Designing a minibinder against a Geminocystis rhodanese domain

The surface this binder covers belongs to a rhodanese domain-containing protein from Geminocystis sp. NIES-3709. It is mostly helical, edged by loops, and mixes aromatic and aliphatic side chains with polar and charged ones. A 79-residue minibinder lays its third and fourth helices across it. All structures and outcomes here are computed rather than measured, with each effect judged by comparing scores for predicted interfaces.

Target sequence: MISINVEELAVILTEENHEIQLIDVREESEAEIVFLPSFKLLPLSQYEQWRNQIKTILNPDLETIVMCHHGIRSANMCQWLISQGFTKVKNVSGGIDAYAIYIDSSISRY

Starting binder sequence: QTEEERQQVIRFVNYFVSVGGDDKEAAKFFEGMSVEEVSSFFDNFVEYVKEEEAKGATEEEKEVFDAIKGLLFKILAKQ

Folding the sequences together gives this model.
Amino acid sequence: MISINVEELAVILTEENHEIQLIDVREESEAEIVFLPSFKLLPLSQYEQWRNQIKTILNPDLETIVMCHHGIRSANMCQWLISQGFTKVKNVSGGIDAYAIYIDSSISRY
Amino acid sequence: QTEEERQQVIRFVNYFVSVGGDDKEAAKFFEGMSVEEVSSFFDNFVEYVKEEEAKGATEEEKEVFDAIKGLLFKILAKQ
């Protein structure tokens, strides 16, 4: 499992490459506080609802970047995606909290 | 991944089956564990499942494994 830092994520967000899949695995209540619009929300608690559709929701051959609040939950999601045959999976180290600290101090922290 | 970590996974799988897959009862196994400990357990469980499926896990076993992944993600989501 490969990690990227928030400086690398910031570059990716400016490039707007539609072949890079960005998922946020936090809960809906967390996304109500702060959310990066380029990401698709895919809450971990809803695993039973989306697990059978993961290869429809995401293309397993495209780069997939996974984020959560601090980078722990998203690391587990990365491992699960790899087990499902995803070949280009990256975790955002430090999560959206690190993004708020180092990249964009205007977004809410919690 | 140590043999102790692998045995912890096996003990949990047996416990999950013994409580009939009840999420509330099964979650008690993780009481007192940090988010890092549960996260590590998740990774160890995924490796265990990979080994068991390579040996030819039954459809019933695969359903149990999927239910456990769902429970673990729910526990992690509340962190």

Each candidate is made from the best design so far, the template, and compared with it. Edits are always to the binder.

Candidate 1. K50Q replaces a lysine on helix 3 that has no lasting contact with the target. The candidate is level with the template by the score, and the edit is not kept. The glutamine just grazes target S83, so this position probably lies at the rim, where the charge matters little.

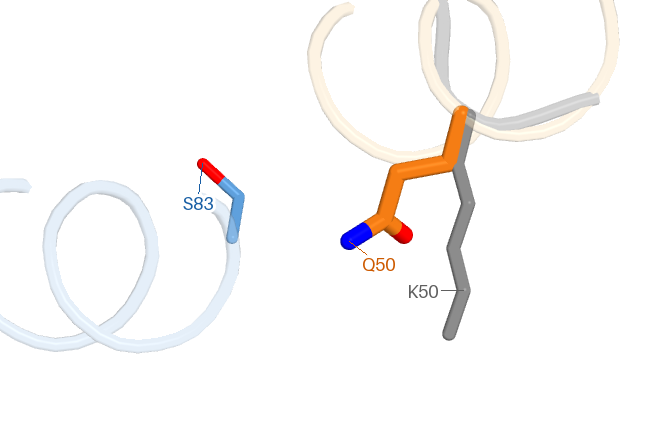
The K50Q edit near target S83, with the old side chain in gray, the new one in orange and the target in blue. These views use one predicted model apiece and draw its polar contacts as dashes; the text follows the consensus of the predictions, so the two can differ.

Candidate 2. F73Q and L76A both fall on helix 4. Binder F73 rests against target L44, Y47, N76, M77 and W80, while binder L76 leans on target N76. By the score this pair is far inferior, and no reliable pose emerges. Both edits remove hydrophobic surface, a likely cause, though their shares cannot be separated.

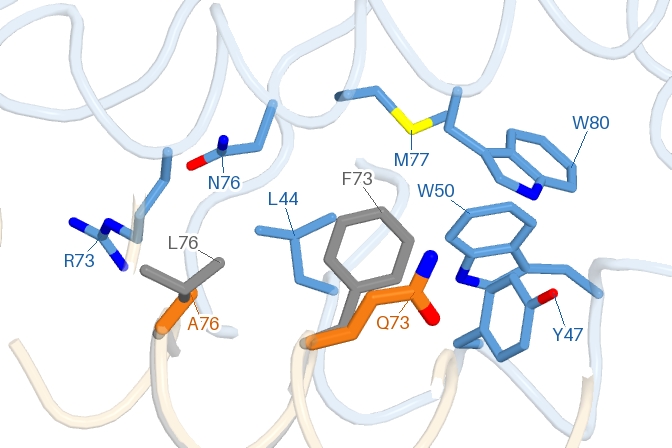
F73Q and L76A laid onto the template's pose, with target L44, Y47, W50, R73, N76, M77 and W80.

Candidate 3. L76A is now paired with F42L, on helix 3, where the phenylalanine lies against target N76 and W80. The result is far inferior to the template, and the binder cannot be placed with confidence. Two smaller side chains may leave target N76 poorly covered, but either edit could be responsible.

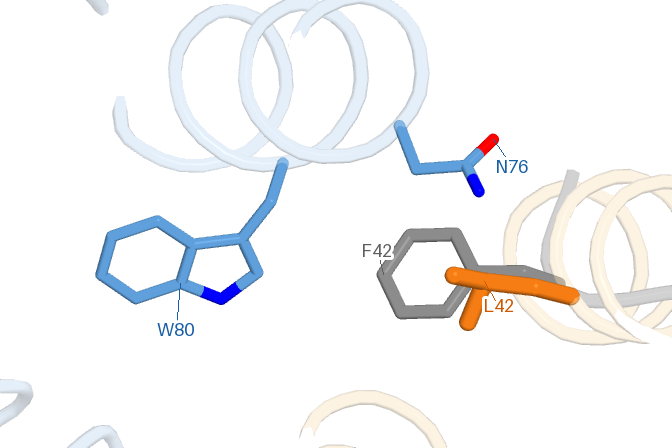
F42L beside target N76 and W80.

Candidate 4. V35N and E47D alter helix 3, where the valine sits against target I72 and the glutamate only brushes target Q79. The score puts this candidate far below the template. Neither new residue holds a contact. A polar amide is a poor partner for isoleucine, which makes V35N the likelier cause, although it is not tested alone.

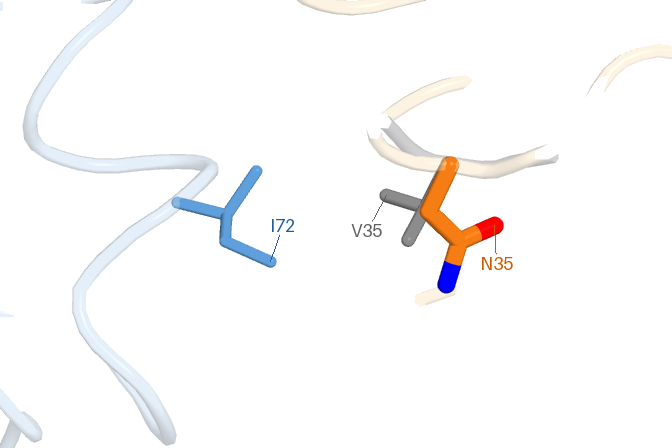
V35N beside target I72.

Candidate 5. F42H puts histidine in place of the ring that meets target N76 and W80, and K74G removes a helix 4 side chain that skims target S45. This candidate is far inferior and has no dependable pose. Histidine is smaller and more polar than phenylalanine, and glycine tends to loosen a helix, so both are plausible causes.

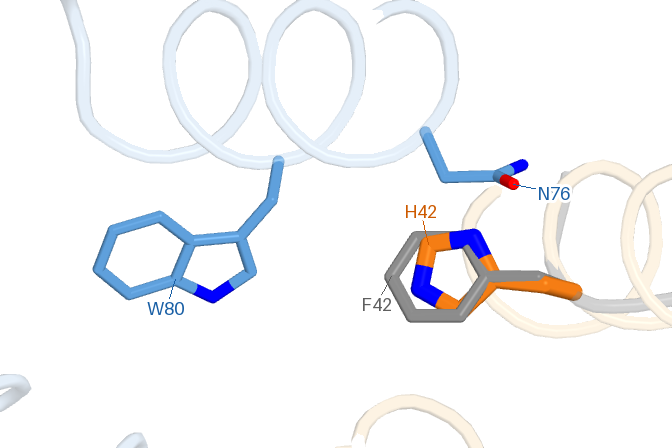
F42H laid onto the template's pose, with target N76 and W80.

Candidate 6. F73V is a single edit to the binder residue that reaches target L44, Y47, N76, M77 and W80. It proves far inferior by the score, with the binder's placement left uncertain. Hydrophobicity alone is evidently not enough here. Valine is short and branched near the backbone, and presumably cannot span the patch as a flat ring does.

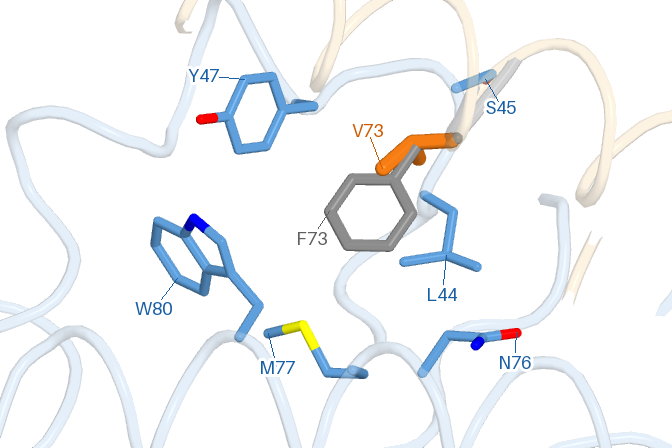
F73V laid onto the template's pose, with target L44, S45, Y47, N76, M77 and W80.

Candidate 7. F73Y adds a hydroxyl to that same ring, and L76I shifts the branch of the leucine lying on target N76. The candidate is far inferior, and the prediction settles on no convincing arrangement. A hydroxyl can be costly to bury, and isoleucine packs differently from leucine, but this pair cannot tell us which matters.

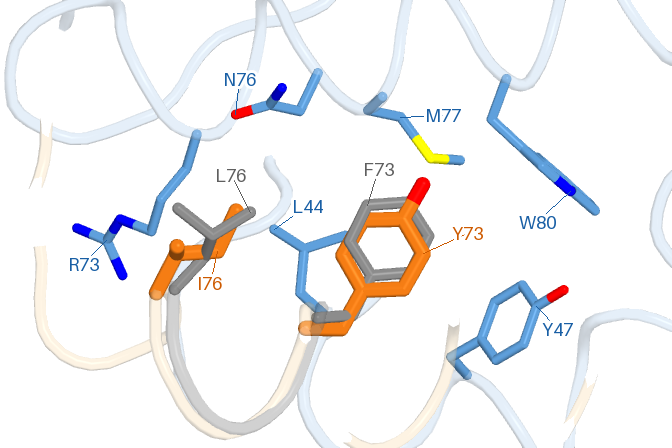
F73Y and L76I with target L44, Y47, R73, N76, M77 and W80.

Candidate 8. G20K, in a loop, and S40K, on helix 3, add lysines at positions with no regular target contact. The score is essentially unchanged, and the template stays. Neither lysine engages the target, though binder E36 now rests on target I72. Extra positive charge at these positions seems to be tolerated without helping.

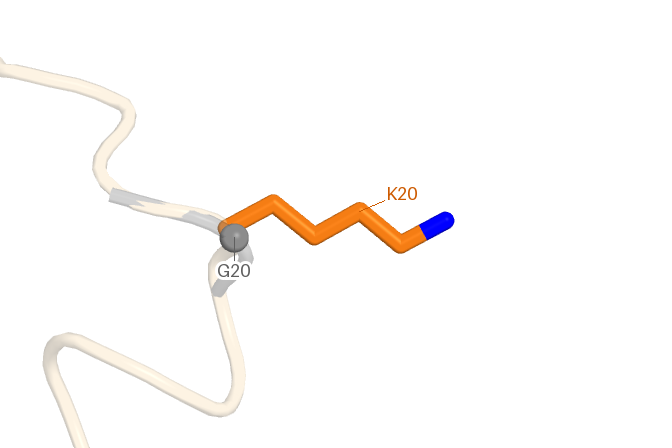
G20K, with no target residue close enough to be drawn.

Candidate 9. F73Y appears again at the ring covering the patch around target M77, this time with L76K at the leucine next to target N76. The combination is far inferior by the score and yields no trustworthy pose. Lysine might be repelled by nearby target R73, but the tyrosine could also account for the loss.

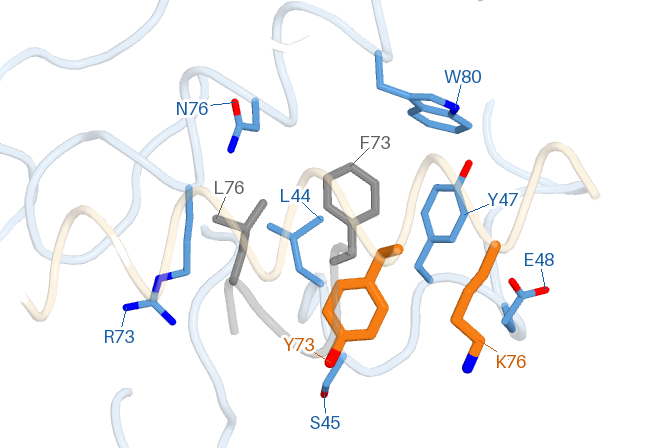
F73Y and L76K with target L44, S45, Y47, E48, R73, N76 and W80.

Candidate 10. V35M lengthens the side chain on target I72, and D66W replaces a helix 4 aspartate that lies against target R51 and forms a salt bridge with it. Against the template, this is far inferior. Methionine still meets target I72, joined by binder E36, and tryptophan rests on target R51, but the salt bridge is gone. Losing that charge pair is the most visible explanation, though the methionine may contribute.

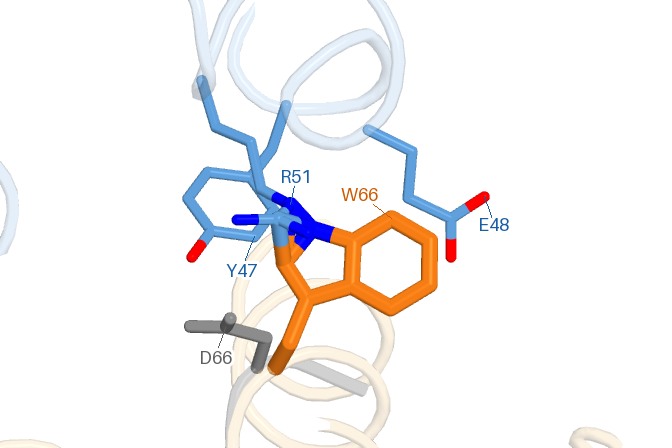
D66W with target Y47, E48 and R51.

Candidate 11. M33F changes a loop residue just before helix 3 that makes no sustained contact with the target. The candidate is superior by the score and becomes the template. The phenylalanine stays clear of the target too, while binder D66 gains a hydrogen bond to target Y47. The effect looks indirect, perhaps through the binder's own packing, and the contacts do not show how it arises.

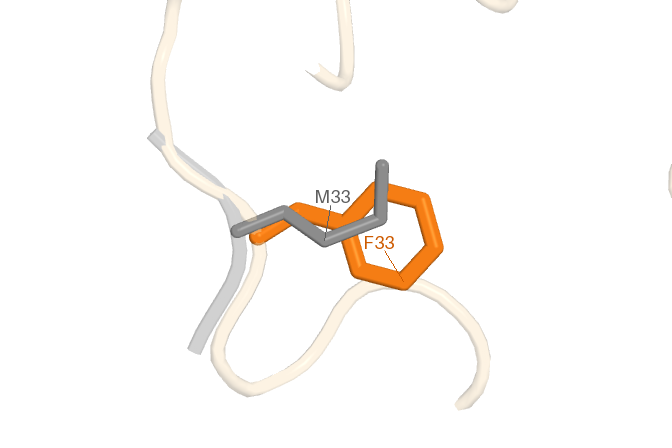
M33F, with no target residue near enough to be drawn.

Candidate 12. D43N neutralizes a helix 3 aspartate that hydrogen-bonds to target N76 and lies against target Q79, and K50Q revisits the lysine with no steady contact. The score barely moves, so neither edit is kept. Asparagine preserves both contacts, and the glutamine again grazes target S83. Binder position 43 appears to need a hydrogen-bonding group more than a charge.

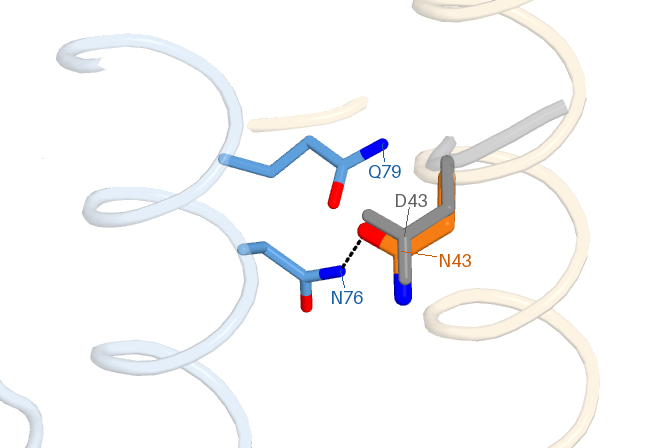
D43N with target N76 and Q79.

Candidate 13. E36P replaces a helix 3 glutamate that only brushes target I72, and L76M replaces the leucine on target N76. This candidate is inferior by the score. Proline now rests on target I72, and methionine on target R73 and N76. However, binder F42 and K69 both lose target W80, and the hydrogen bond from binder D66 to target Y47 disappears. One edit or both may shift the binder, trading away more useful contacts.

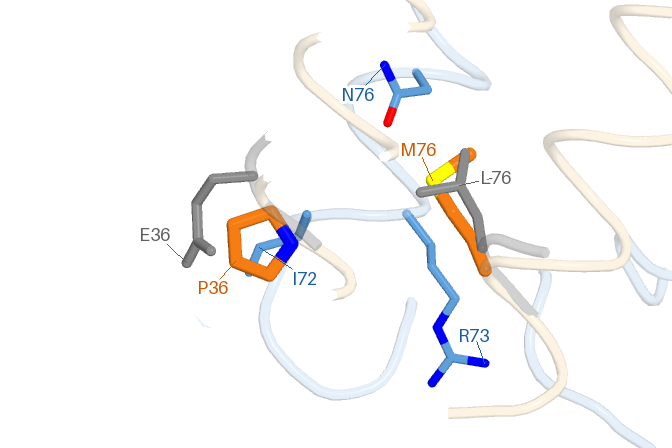
L76M and E36P with target I72, R73 and N76.

Candidate 14. D66E and K69I sit a turn apart on helix 4. The aspartate has its salt bridge to target R51 and hydrogen bond to target Y47, and the lysine lies across target Y47 and W80. By the score the pair is superior, and it joins M33F in the template. The new residues keep the same partners. Glutamate may reach them more comfortably, and isoleucine offers the two rings an uncharged, hydrophobic surface, but neither edit can be credited alone.

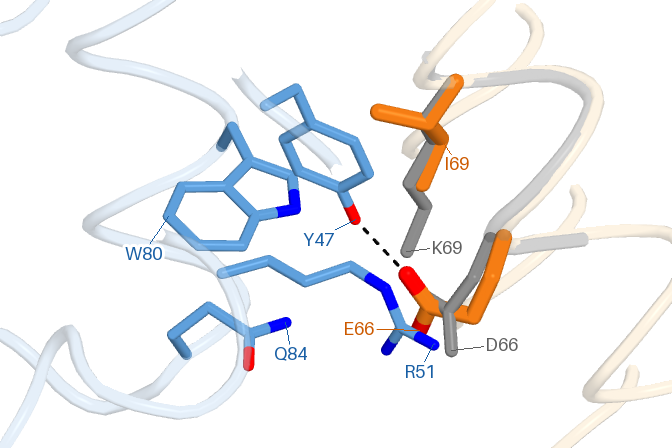
D66E and K69I with target Y47, R51, W80 and Q84.

Candidate 15. L76H changes only the helix 4 leucine that leans on target N76. The outcome is far inferior to the template. Histidine hydrogen-bonds to target N76 and rests against target R73, so a new polar contact is no guarantee of improvement. The leucine's nonpolar shape probably matters more, whether at the interface or between the binder's own helices.

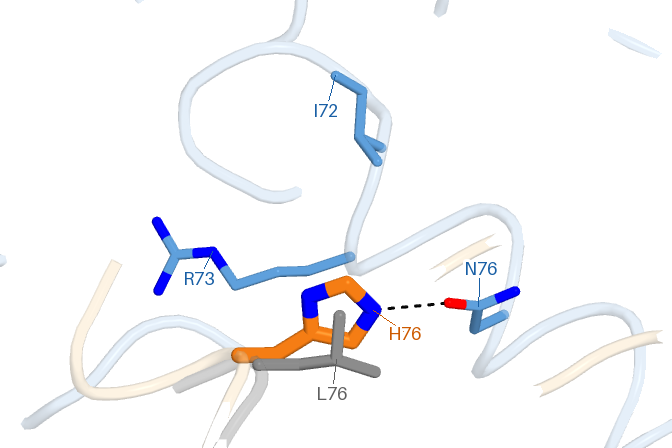
L76H with target I72, R73 and N76.

Candidate 16. S39N enlarges a helix 3 serine that hydrogen-bonds to target N76, with one such bond involving backbone. The score ranks it far inferior. The hydrogen bonds vanish, asparagine only skims target I72 and N76, and binder V35 comes away from target I72. There seems to be room for only a small side chain, with a larger one pushing this end of the helix off the surface.

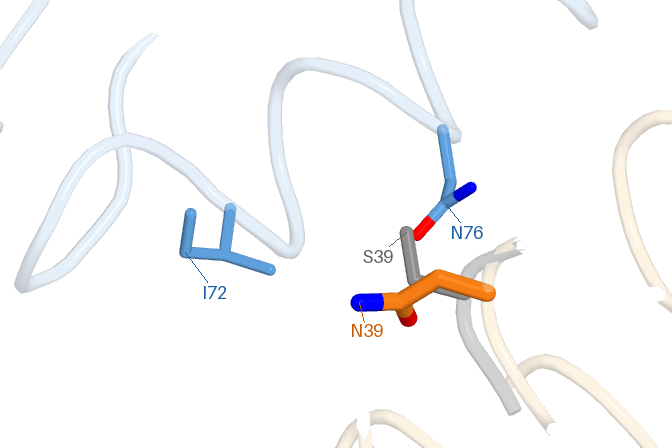
S39N with target I72 and N76.

Candidate 17. V35I adds one carbon to the valine that sits on target I72. Candidate and template are about equal by the score, and valine stays. Isoleucine makes the same contact, which suggests that either branched hydrophobic residue serves and the extra bulk adds little.

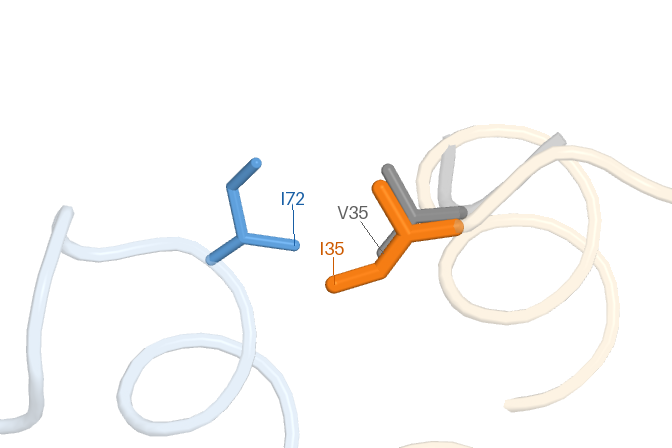
V35I beside target I72.

Candidate 18. F73Y is made alone, in a template whose phenylalanine contacts target L44, Y47, M77 and W80. The candidate is inferior by the score and is set aside. Tyrosine keeps target L44 and Y47 but loses M77 and W80, so the hydroxyl probably stops the ring from seating fully. The drop is milder than in candidates 7 and 9, but those had an earlier template as well as a second edit.

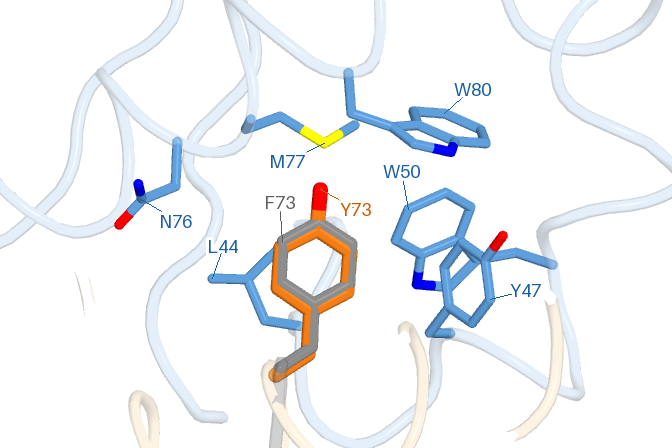
F73Y with target L44, Y47, W50, N76, M77 and W80.

The best design overall is candidate 14, carrying M33F, D66E and K69I. It is far superior to the starting design by the score, and its interface is predicted with confidence.

Final binder sequence: QTEEERQQVIRFVNYFVSVGGDDKEAAKFFEGFSVEEVSSFFDNFVEYVKEEEAKGATEEEKEVFEAIIGLLFKILAKQ

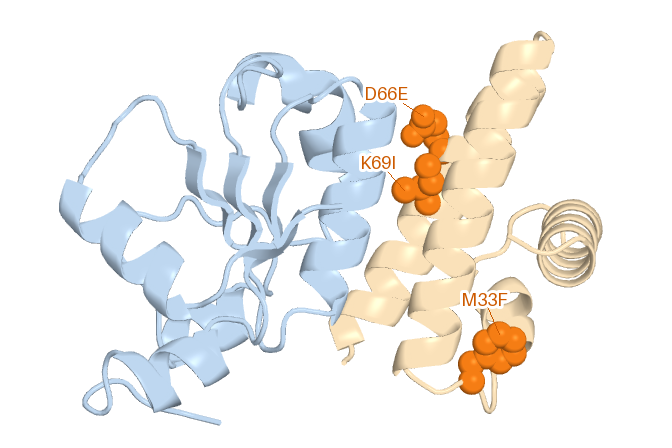
The whole final complex, with the target in pale blue, the binder in pale orange and the side chains that differ from the start as orange spheres.

For this target, the predictions favor phenylalanine at binder position 73, seated among target L44, Y47, M77 and W80. Valine there is far inferior, and even tyrosine loses ground. They also favor an acid at binder position 66, paired with target R51 and Y47, with the best result coming from glutamate there together with isoleucine at 69 against target Y47 and W80. Phenylalanine at binder position 33 helps without touching the target.

Around target N76, the modelled interface prefers a small serine at binder position 39, a hydrogen-bonding aspartate or asparagine at 43, and leucine at 76. It also retains phenylalanine at 42, although replacements there are only tested alongside other edits. Valine or isoleucine at binder position 35 covers target I72, while binder K74 and A77 meet the loop edge at target S45, with A77 also reaching target E27. The predictions argue against shrinking the hydrophobic contacts or making them polar, enlarging binder S39, or giving up the salt bridge to target R51.